# Side-chain swaps in an antibody Fv against a Malvoideae protein

The starting design is an antibody Fv set against an endonuclease/exonuclease/phosphatase domain-containing protein from Malvoideae, possibly a single domain of it. Every structure and every change in binding here is computed, not measured.

Target sequence: MKVLSWNVRGLGKTQTVNRLKNSLRRSNPQVLFLMETKLNARRMERVRHMCGYRFGVDVGSVGSMGGLSIGWKPECDVRLLSYSQFHIDVVIQESETLKRRFTGFYGRPAERDRDLSWNLLRQLHSNQSMPLLVAGDFNEIMYSYEKKGRRIRPERNMVRF

Starting design: VH: QVQLQESGPGLVKPSETLSLTCTVSGGSDSFSGYRWGWIRQPPGKGLEWIGSIGSTQRPHYNPSLKSRVTISVDTSKNQFSLKMNSMTAADTAVYYCARSDDGINTVDSDGPSPNGYYWGQGTLVTVSS VL: QSALTQPPSVSGAPGQRVAISCTGSSANIEYGGLVHWYQQLPRTAPKLLIYGNNQRLSGVPDRFSGSQSGTSASLVITGLQPEDEADYFCQSPSFDSDDVVFGTGTKVTVL

This is the structural model for those sequences.
Amino acid sequence: MKVLSWNVRGLGKTQTVNRLKNSLRRSNPQVLFLMETKLNARRMERVRHMCGYRFGVDVGSVGSMGGLSIGWKPECDVRLLSYSQFHIDVVIQESETLKRRFTGFYGRPAERDRDLSWNLLRQLHSNQSMPLLVAGDFNEIMYSYEKKGRRIRPERNMVRF
Amino acid sequence: QVQLQESGPGLVKPSETLSLTCTVSGGSDSFSGYRWGWIRQPPGKGLEWIGSIGSTQRPHYNPSLKSRVTISVDTSKNQFSLKMNSMTAADTAVYYCARSDDGINTVDSDGPSPNGYYWGQGTLVTVSS
Amino acid sequence: QSALTQPPSVSGAPGQRVAISCTGSSANIEYGGLVHWYQQLPRTAPKLLIYGNNQRLSGVPDRFSGSQSGTSASLVITGLQPEDEADYFCQSPSFDSDDVVFGTGTKVTVL
């Protein structure tokens, strides 16, 4: 299963949306996680559909900050577990016997709020019984998971489950 | 407004198979995009999730019931079904079908759409010799 | 299957405030986890009141509100009315299984 994670830094401009669509045409990920969309949920839903991701969850930006979106292809069996301004957390059923947790995470950029970001990550990982992928922009918060091949990048990441 | 109606026998003998059907009407023009579930409630007791089936048509089951439960969908009839083998008196309950979103769409809001259940009226199934 | 823990009952006079807790383990309710609340009147199906922790379904009175913090969620009824006498259930996903997990249920009694 291919997952693309991307900090898009605003999707209000046609040029940025076109760059996203071109990358998606080439990589064709089954799951797409976007951060800093700077769109409300309704507008983000439209952009996600235009990109070919009819199923998904969109969390609107608050003021000038944030915006998260996860989209998936129709053949993917994905269930929403939790969300906030800084994360979207899903279970992906890859086969009858294999399910995986995916947590798309955007770390809080302000230094005074980093403890809140650490507390969220710690709570999300309090349950270690399921294979877990954490992807996103951690803003100087880094960690690794022993059971998974994964990469942590500040802006863009393509991983396989 | 979506309407869900359970149908099937109200009485089942021990060791027999329960077969229930949920008929969906008044909803969207697409049966896909939703997750269809079965929940039961023994008289005077709490709710127990049995299982669900979504747009991939891959069923998900409560592990304690998985060995004797089958959930299926017939999109041509706007129906989904529950079969539960080897019924016992402990399986006497009101059986509900329900719908939830299989993904979140936010057409008219700035937040995620509802992901909770919309329930049918329920049907009492009694297991008795 | 683990159930979410709710008090068996709460009570209040008309016009008062009651609160119903819903407590899970880290396997049921997690930070930012989605909790739904249902009202079940006697001999009827459950009805969705609150979804996604704190979002009121259309047509649900303002006196119903929800919140979530850590592994606990709360449903609050302000201005309690006689018609609010019912059973109330919380629901969350389970991270350890394919289960949707329900709370043990709380009977609200209006005095």

Numbering runs sequentially along each chain, with no antibody scheme. H: marks the heavy chain, L: the light chain, and target residues have no prefix.

The Fv sits across the target's E75–Y83 stretch, a loop running into a strand. At the loop end, H:R35 and H:R58 form salt bridges with D77. Along the strand, L:L34 lies against L80, L81 and Y83 and shares a backbone hydrogen bond with L81. CDR-H3 reaches V57 and L80 through H:I104, while CDR-L3 meets L81, K99 and R101. Each round is compared with the reference, the best design so far.

## Round 1: H:H60F and H:D102H

This variant is predicted to lose a great deal of affinity, and the reference stays. H:H60, in CDR-H2, hydrogen-bonds to D77 and rests against Q93, while H:D102, in CDR-H3, only grazes W72 and V78. The variant cannot be placed reliably on the target. Phenylalanine has no way to keep the bond to D77, which may matter, but the two swaps cannot be judged separately.

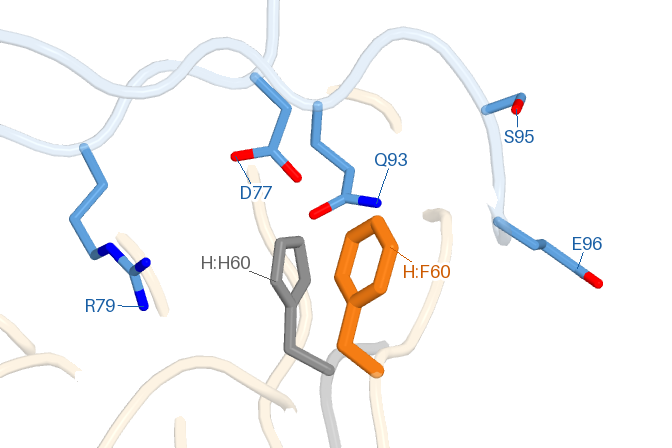
H:H60F near D77, R79 and Q93, with the old side chain gray, the new one orange and target residues blue. The close-ups each come from a single predicted structure, whose polar contacts are dashed; the text goes by what most predictions agree on, which may be fewer bonds.

## Round 2: H:V107I and L:G52S

Predicted binding strength for this pair is far lower than for the reference, so neither swap is kept. H:V107, in CDR-H3, just brushes R42, and L:G52, in CDR-L2, has no lasting contact. The variant yields no dependable binding mode, and such faint starting contacts do not explain why.

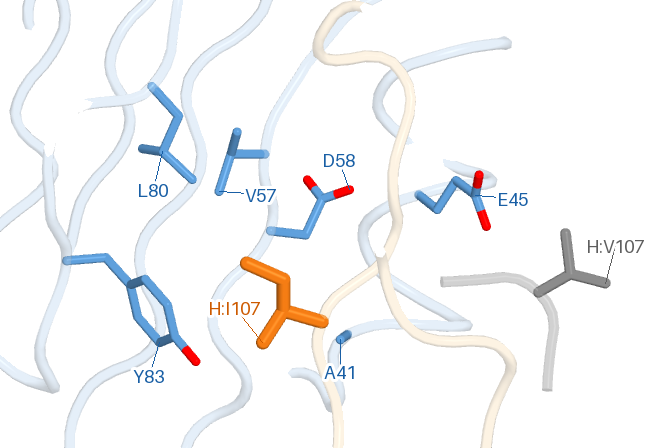
H:V107I laid onto the reference pose, near A41, E45, V57 and L80.

## Round 3: H:S109P

Within the binder, H:S109P increases the predicted affinity, and the variant becomes the reference. The serine, in CDR-H3, only skims A41, and the proline makes no consistent contact at all. Contacts therefore do not account for the gain. Proline restricts the backbone, so it may steady this long loop in a useful shape.

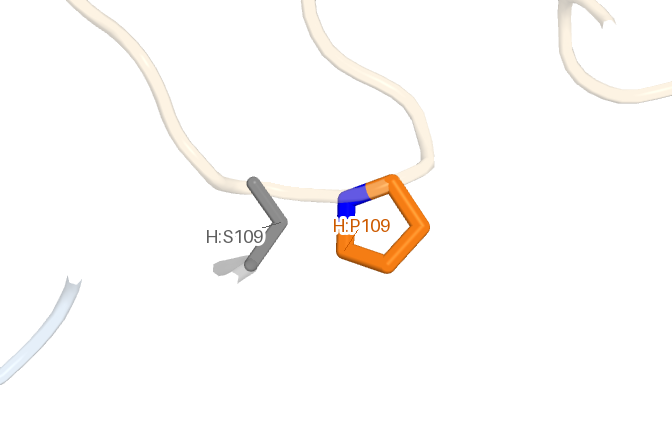
H:S109P with the old binder laid onto the new pose, and no target residue close enough to draw.

## Round 4: H:V107F and L:G32V

My read on this prediction is a large loss in affinity, and the reference stands. H:V107 now rests on R42, and L:G32, in CDR-L1, makes a backbone-to-backbone hydrogen bond with Y83. With both enlarged, no trustworthy pose emerges. Either could crowd the interface, and this round cannot say which.

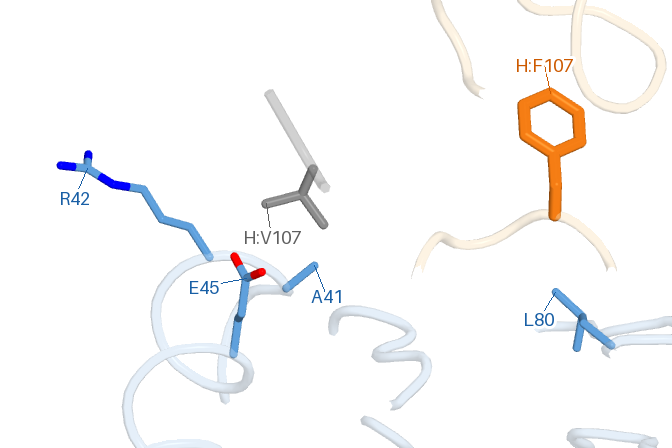
H:V107F laid onto the reference pose, near A41, R42, E45 and L80.

## Round 5: L:G32S

Under L:G32S, the modelled affinity moves sharply downward, and the swap is dropped. The glycine's backbone bond with Y83 gives way to a complex with no settled arrangement. Even a small side chain is costly here, which suggests that the loop needs glycine's compactness or its unusual backbone angles to meet the strand. That would also fit the valine in round 4, though it does not clear H:V107F.

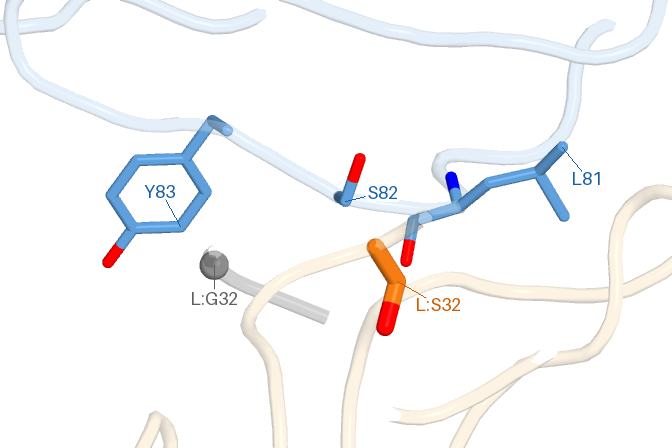
L:G32S laid onto the reference pose, beside L81, S82 and Y83.

## Round 6: L:Y31R

The L:Y31R variant is expected to lose much of its affinity and is not carried forward. The tyrosine, in CDR-L1, lies against L120 and the helix residue Q123. The arginine variant finds no convincing pose. A flat ring probably suits this partly nonpolar surface better than a flexible, positively charged chain, especially with R101 nearby.

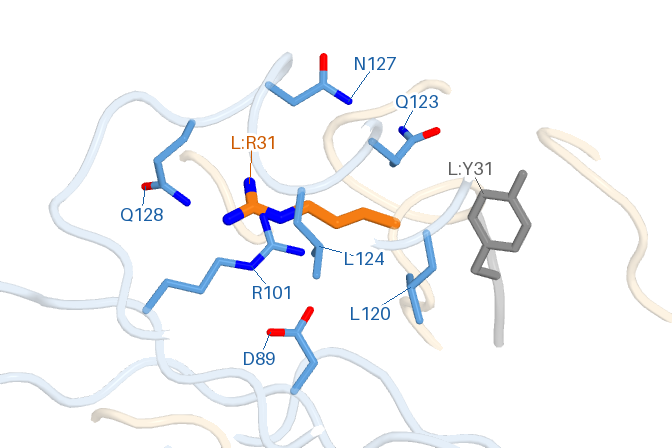
L:Y31R laid onto the reference pose, near R101, L120, Q123 and N127.

## Round 7: H:T56K

Computed binding strength for H:T56K is far below that of the reference, which remains in place. The threonine, in CDR-H2, sits against E75 and D77, and with lysine the Fv has no reliable placement. A positive charge might seem a natural partner for these acids. However, H:R35 and H:R58 already engage D77, so a long lysine may bring crowding and repulsion.

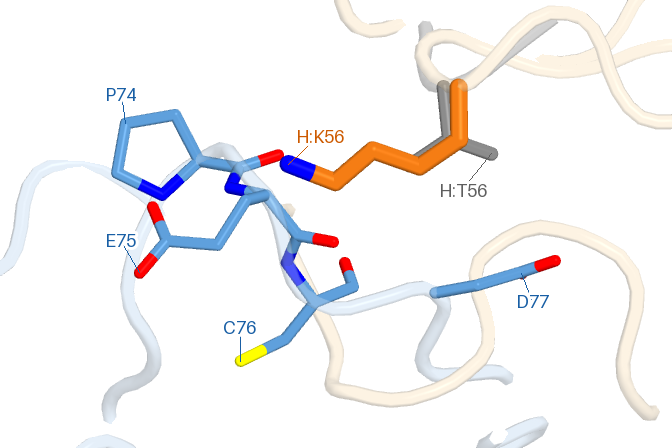
H:T56K laid onto the reference pose, beside P74, E75, C76 and D77.

## Round 8: L:P93K and L:D96E

Together, these CDR-L3 changes greatly decrease the predicted affinity, and both are set aside. L:P93 leans on L81, while L:D96 lightly touches K99, N127 and S129. The variant's position on the target is unresolved. Replacing a rigid, nonpolar ring with a charge beside leucine is a plausible cause, but the longer acid could also contribute.

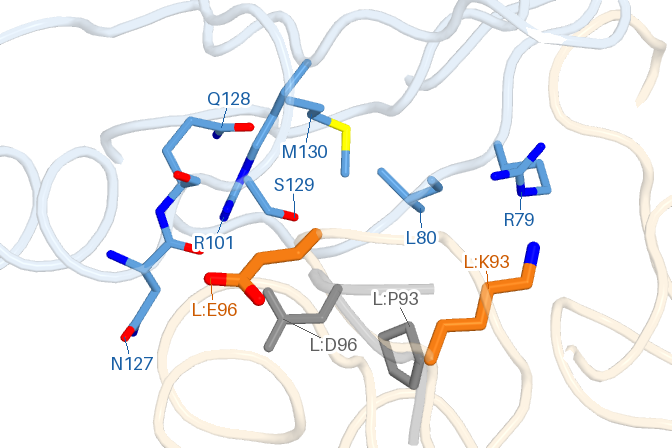
L:P93K and L:D96E laid onto the reference pose, near R79, L80, R101 and N127.

## Round 9: H:G54F

I read the prediction for H:G54F as a gain in affinity, and this variant is the new reference. The glycine, in CDR-H2, has no regular contact, whereas the phenylalanine lies across E75, C76 and D77. The pose shifts. H:Y34 gains a hydrogen bond to R54 and contact with F55, H:R35 bonds to the V78 backbone, and L:Y31 leaves L120. The ring probably covers unused loop surface without adding charge, although the new seating may share the credit.

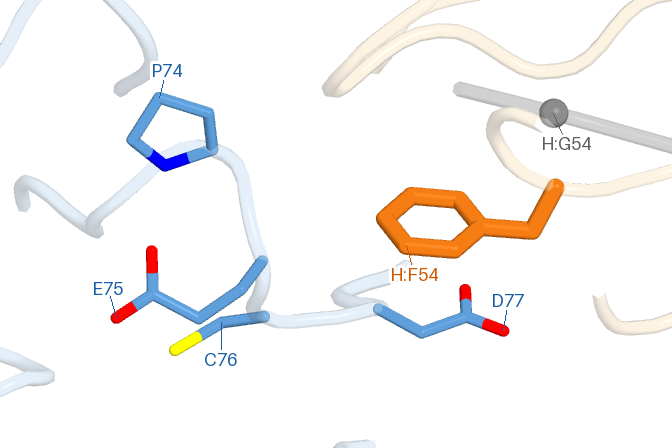
H:G54F beside P74, E75, C76 and D77.

## Round 10: L:G33Y and L:D98T

Under this pair, the predicted affinity moves upward, and both swaps enter the reference. In CDR-L1, L:G33 only brushes L81 and S82, while the tyrosine settles against L81. In CDR-L3, L:D98 has a salt bridge with K99 and a backbone hydrogen bond to R79; the threonine merely grazes R79.

Elsewhere, L:Y31 loses a contact with L81, L:S97 loses its backbone bond to R79, and H:R35 comes near the like-charged R79. Better cover of L81 may outweigh these costs, but neither swap is tested alone.

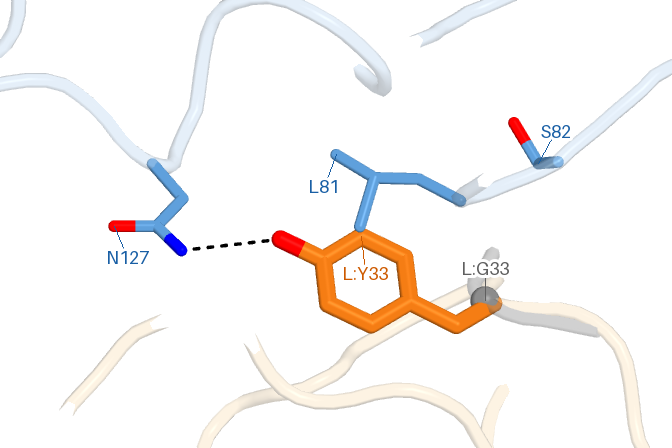
L:G33Y near L81, S82 and N127.

## Round 11: H:G103N

The H:G103N variant is predicted to keep about the same affinity, so the reference is unchanged. The glycine, in CDR-H3, skims G56, V57 and W72, and the asparagine adds a hydrogen bond to the G56 backbone. That bond may only repay the cost of taking the amide out of water.

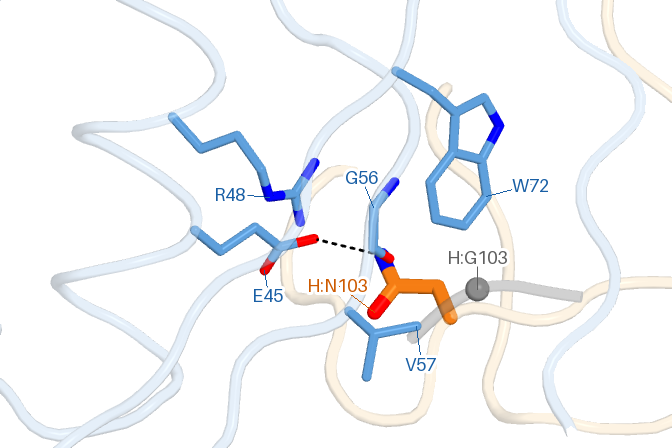
H:G103N near E45, R48, G56, V57 and W72.

## Round 12: H:Y34G

Modelled binding strength for H:Y34G seems level with the reference, and the tyrosine stays. Removing this CDR-H1 ring ends its contact with F55 and shifts the pose. The H:I104 backbone bond with G56, the H:T106 backbone bond to E45 and the L:F95 contact with L81 also go. These contacts appear individually less essential than they look, since no penalty shows.

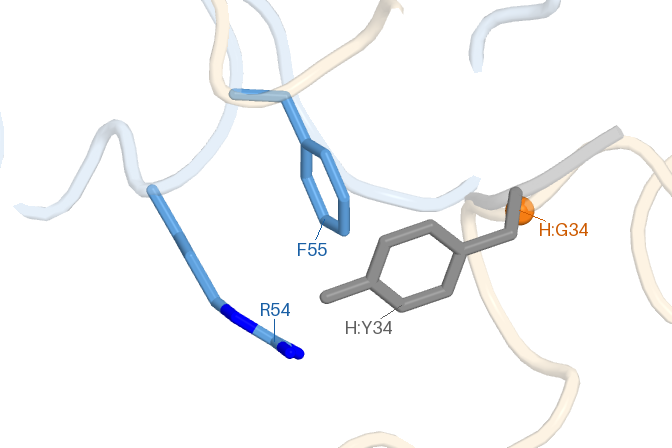
H:Y34G beside R54 and F55.

## Round 13: H:N105L

H:N105L does not appreciably alter the computed affinity and is not adopted. The asparagine, in CDR-H3, is at the fringe of E45, H49 and R54. In a shifted pose, the leucine nestles against V57 and Y83, its backbone bonds with G56 and D58, and H:V107 reaches Y83. Meanwhile H:D102 leaves R79, H:T106 loses its backbone bond to E45, and L:F95 leaves L81. The gains and losses may simply cancel.

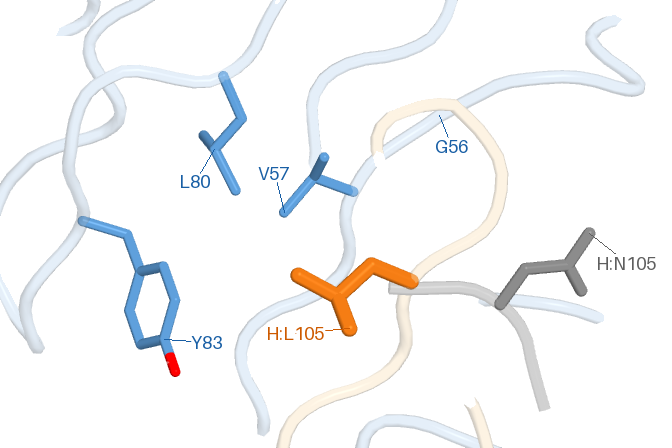
H:N105L with the old binder laid onto the new pose, near G56, V57, L80 and Y83.

## Round 14: H:N115D

My read on the H:N115D prediction is no real difference, and the reference holds. The asparagine, in CDR-H3, hardly reaches L80, and the aspartate has no persistent partner. L:P93 gains contact with L80, while the links of H:I104, H:T106 and L:F95 that lapse in round 12 lapse again. The added charge probably sits too far out to matter.

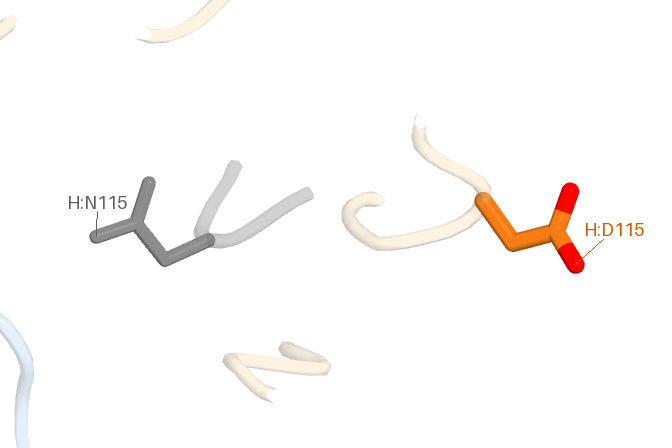
H:N115D with the old binder laid onto the new pose, and no target residue within drawing range.

## Round 15: L:Y31W

Under L:Y31W, the expected affinity hardly moves, so the swap is not kept. By now the tyrosine only brushes Q123 and S126, and the tryptophan rests on S126 and N127. Extra contact with this polar rim seems to be worth little. A ring is tolerated where arginine was not, although round 6 used an earlier reference.

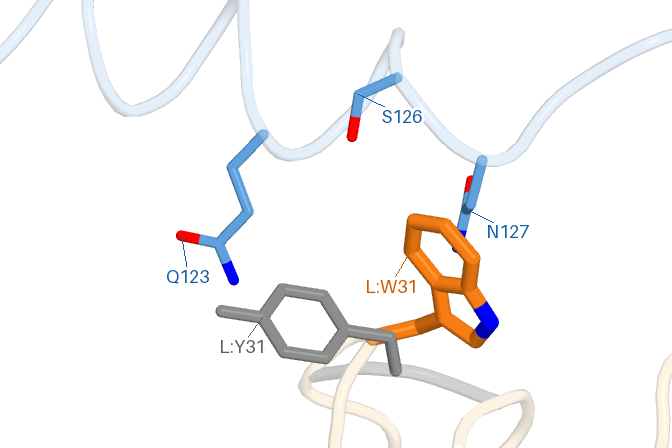
L:Y31W near Q123, S126 and N127.

## The final design

The best design is the reference from round 10, carrying H:S109P, H:G54F, L:G33Y and L:D98T. It is predicted to bind far better than the start, with moderate confidence in the modelled interface.

Final design: VH: QVQLQESGPGLVKPSETLSLTCTVSGGSDSFSGYRWGWIRQPPGKGLEWIGSIFSTQRPHYNPSLKSRVTISVDTSKNQFSLKMNSMTAADTAVYYCARSDDGINTVDPDGPSPNGYYWGQGTLVTVSS VL: QSALTQPPSVSGAPGQRVAISCTGSSANIEYGYLVHWYQQLPRTAPKLLIYGNNQRLSGVPDRFSGSQSGTSASLVITGLQPEDEADYFCQSPSFDSTDVVFGTGTKVTVL

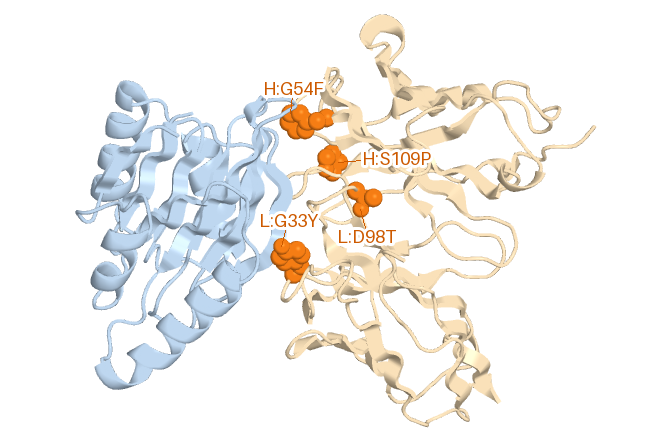
The final complex, with the target pale blue, the binder pale orange and the changed side chains as orange spheres.

## What this target wants

The predictions favor a binder that covers both the E75–D77 loop and the strand that follows it. At the loop, they favor arginines at H:35 and H:58 to pair with D77, and an aromatic ring at H:54. Along L80–Y83, they favor nonpolar and aromatic side chains, with L:Y33, L:L34, L:P93 and L:F95 gathered around L81 and the L:L34 backbone bonded to it. CDR-H3 extends the interface to G56 and E45, and does better with proline at H:109.

The predictions argue for keeping glycine at L:32 and a ring at L:31, and against lysine at H:56, despite the acids nearby. Changes at H:60 and L:93 call for caution, though the evidence comes only from paired swaps. Added contacts from H:103, H:105 or a larger ring at L:31 bring no predicted benefit.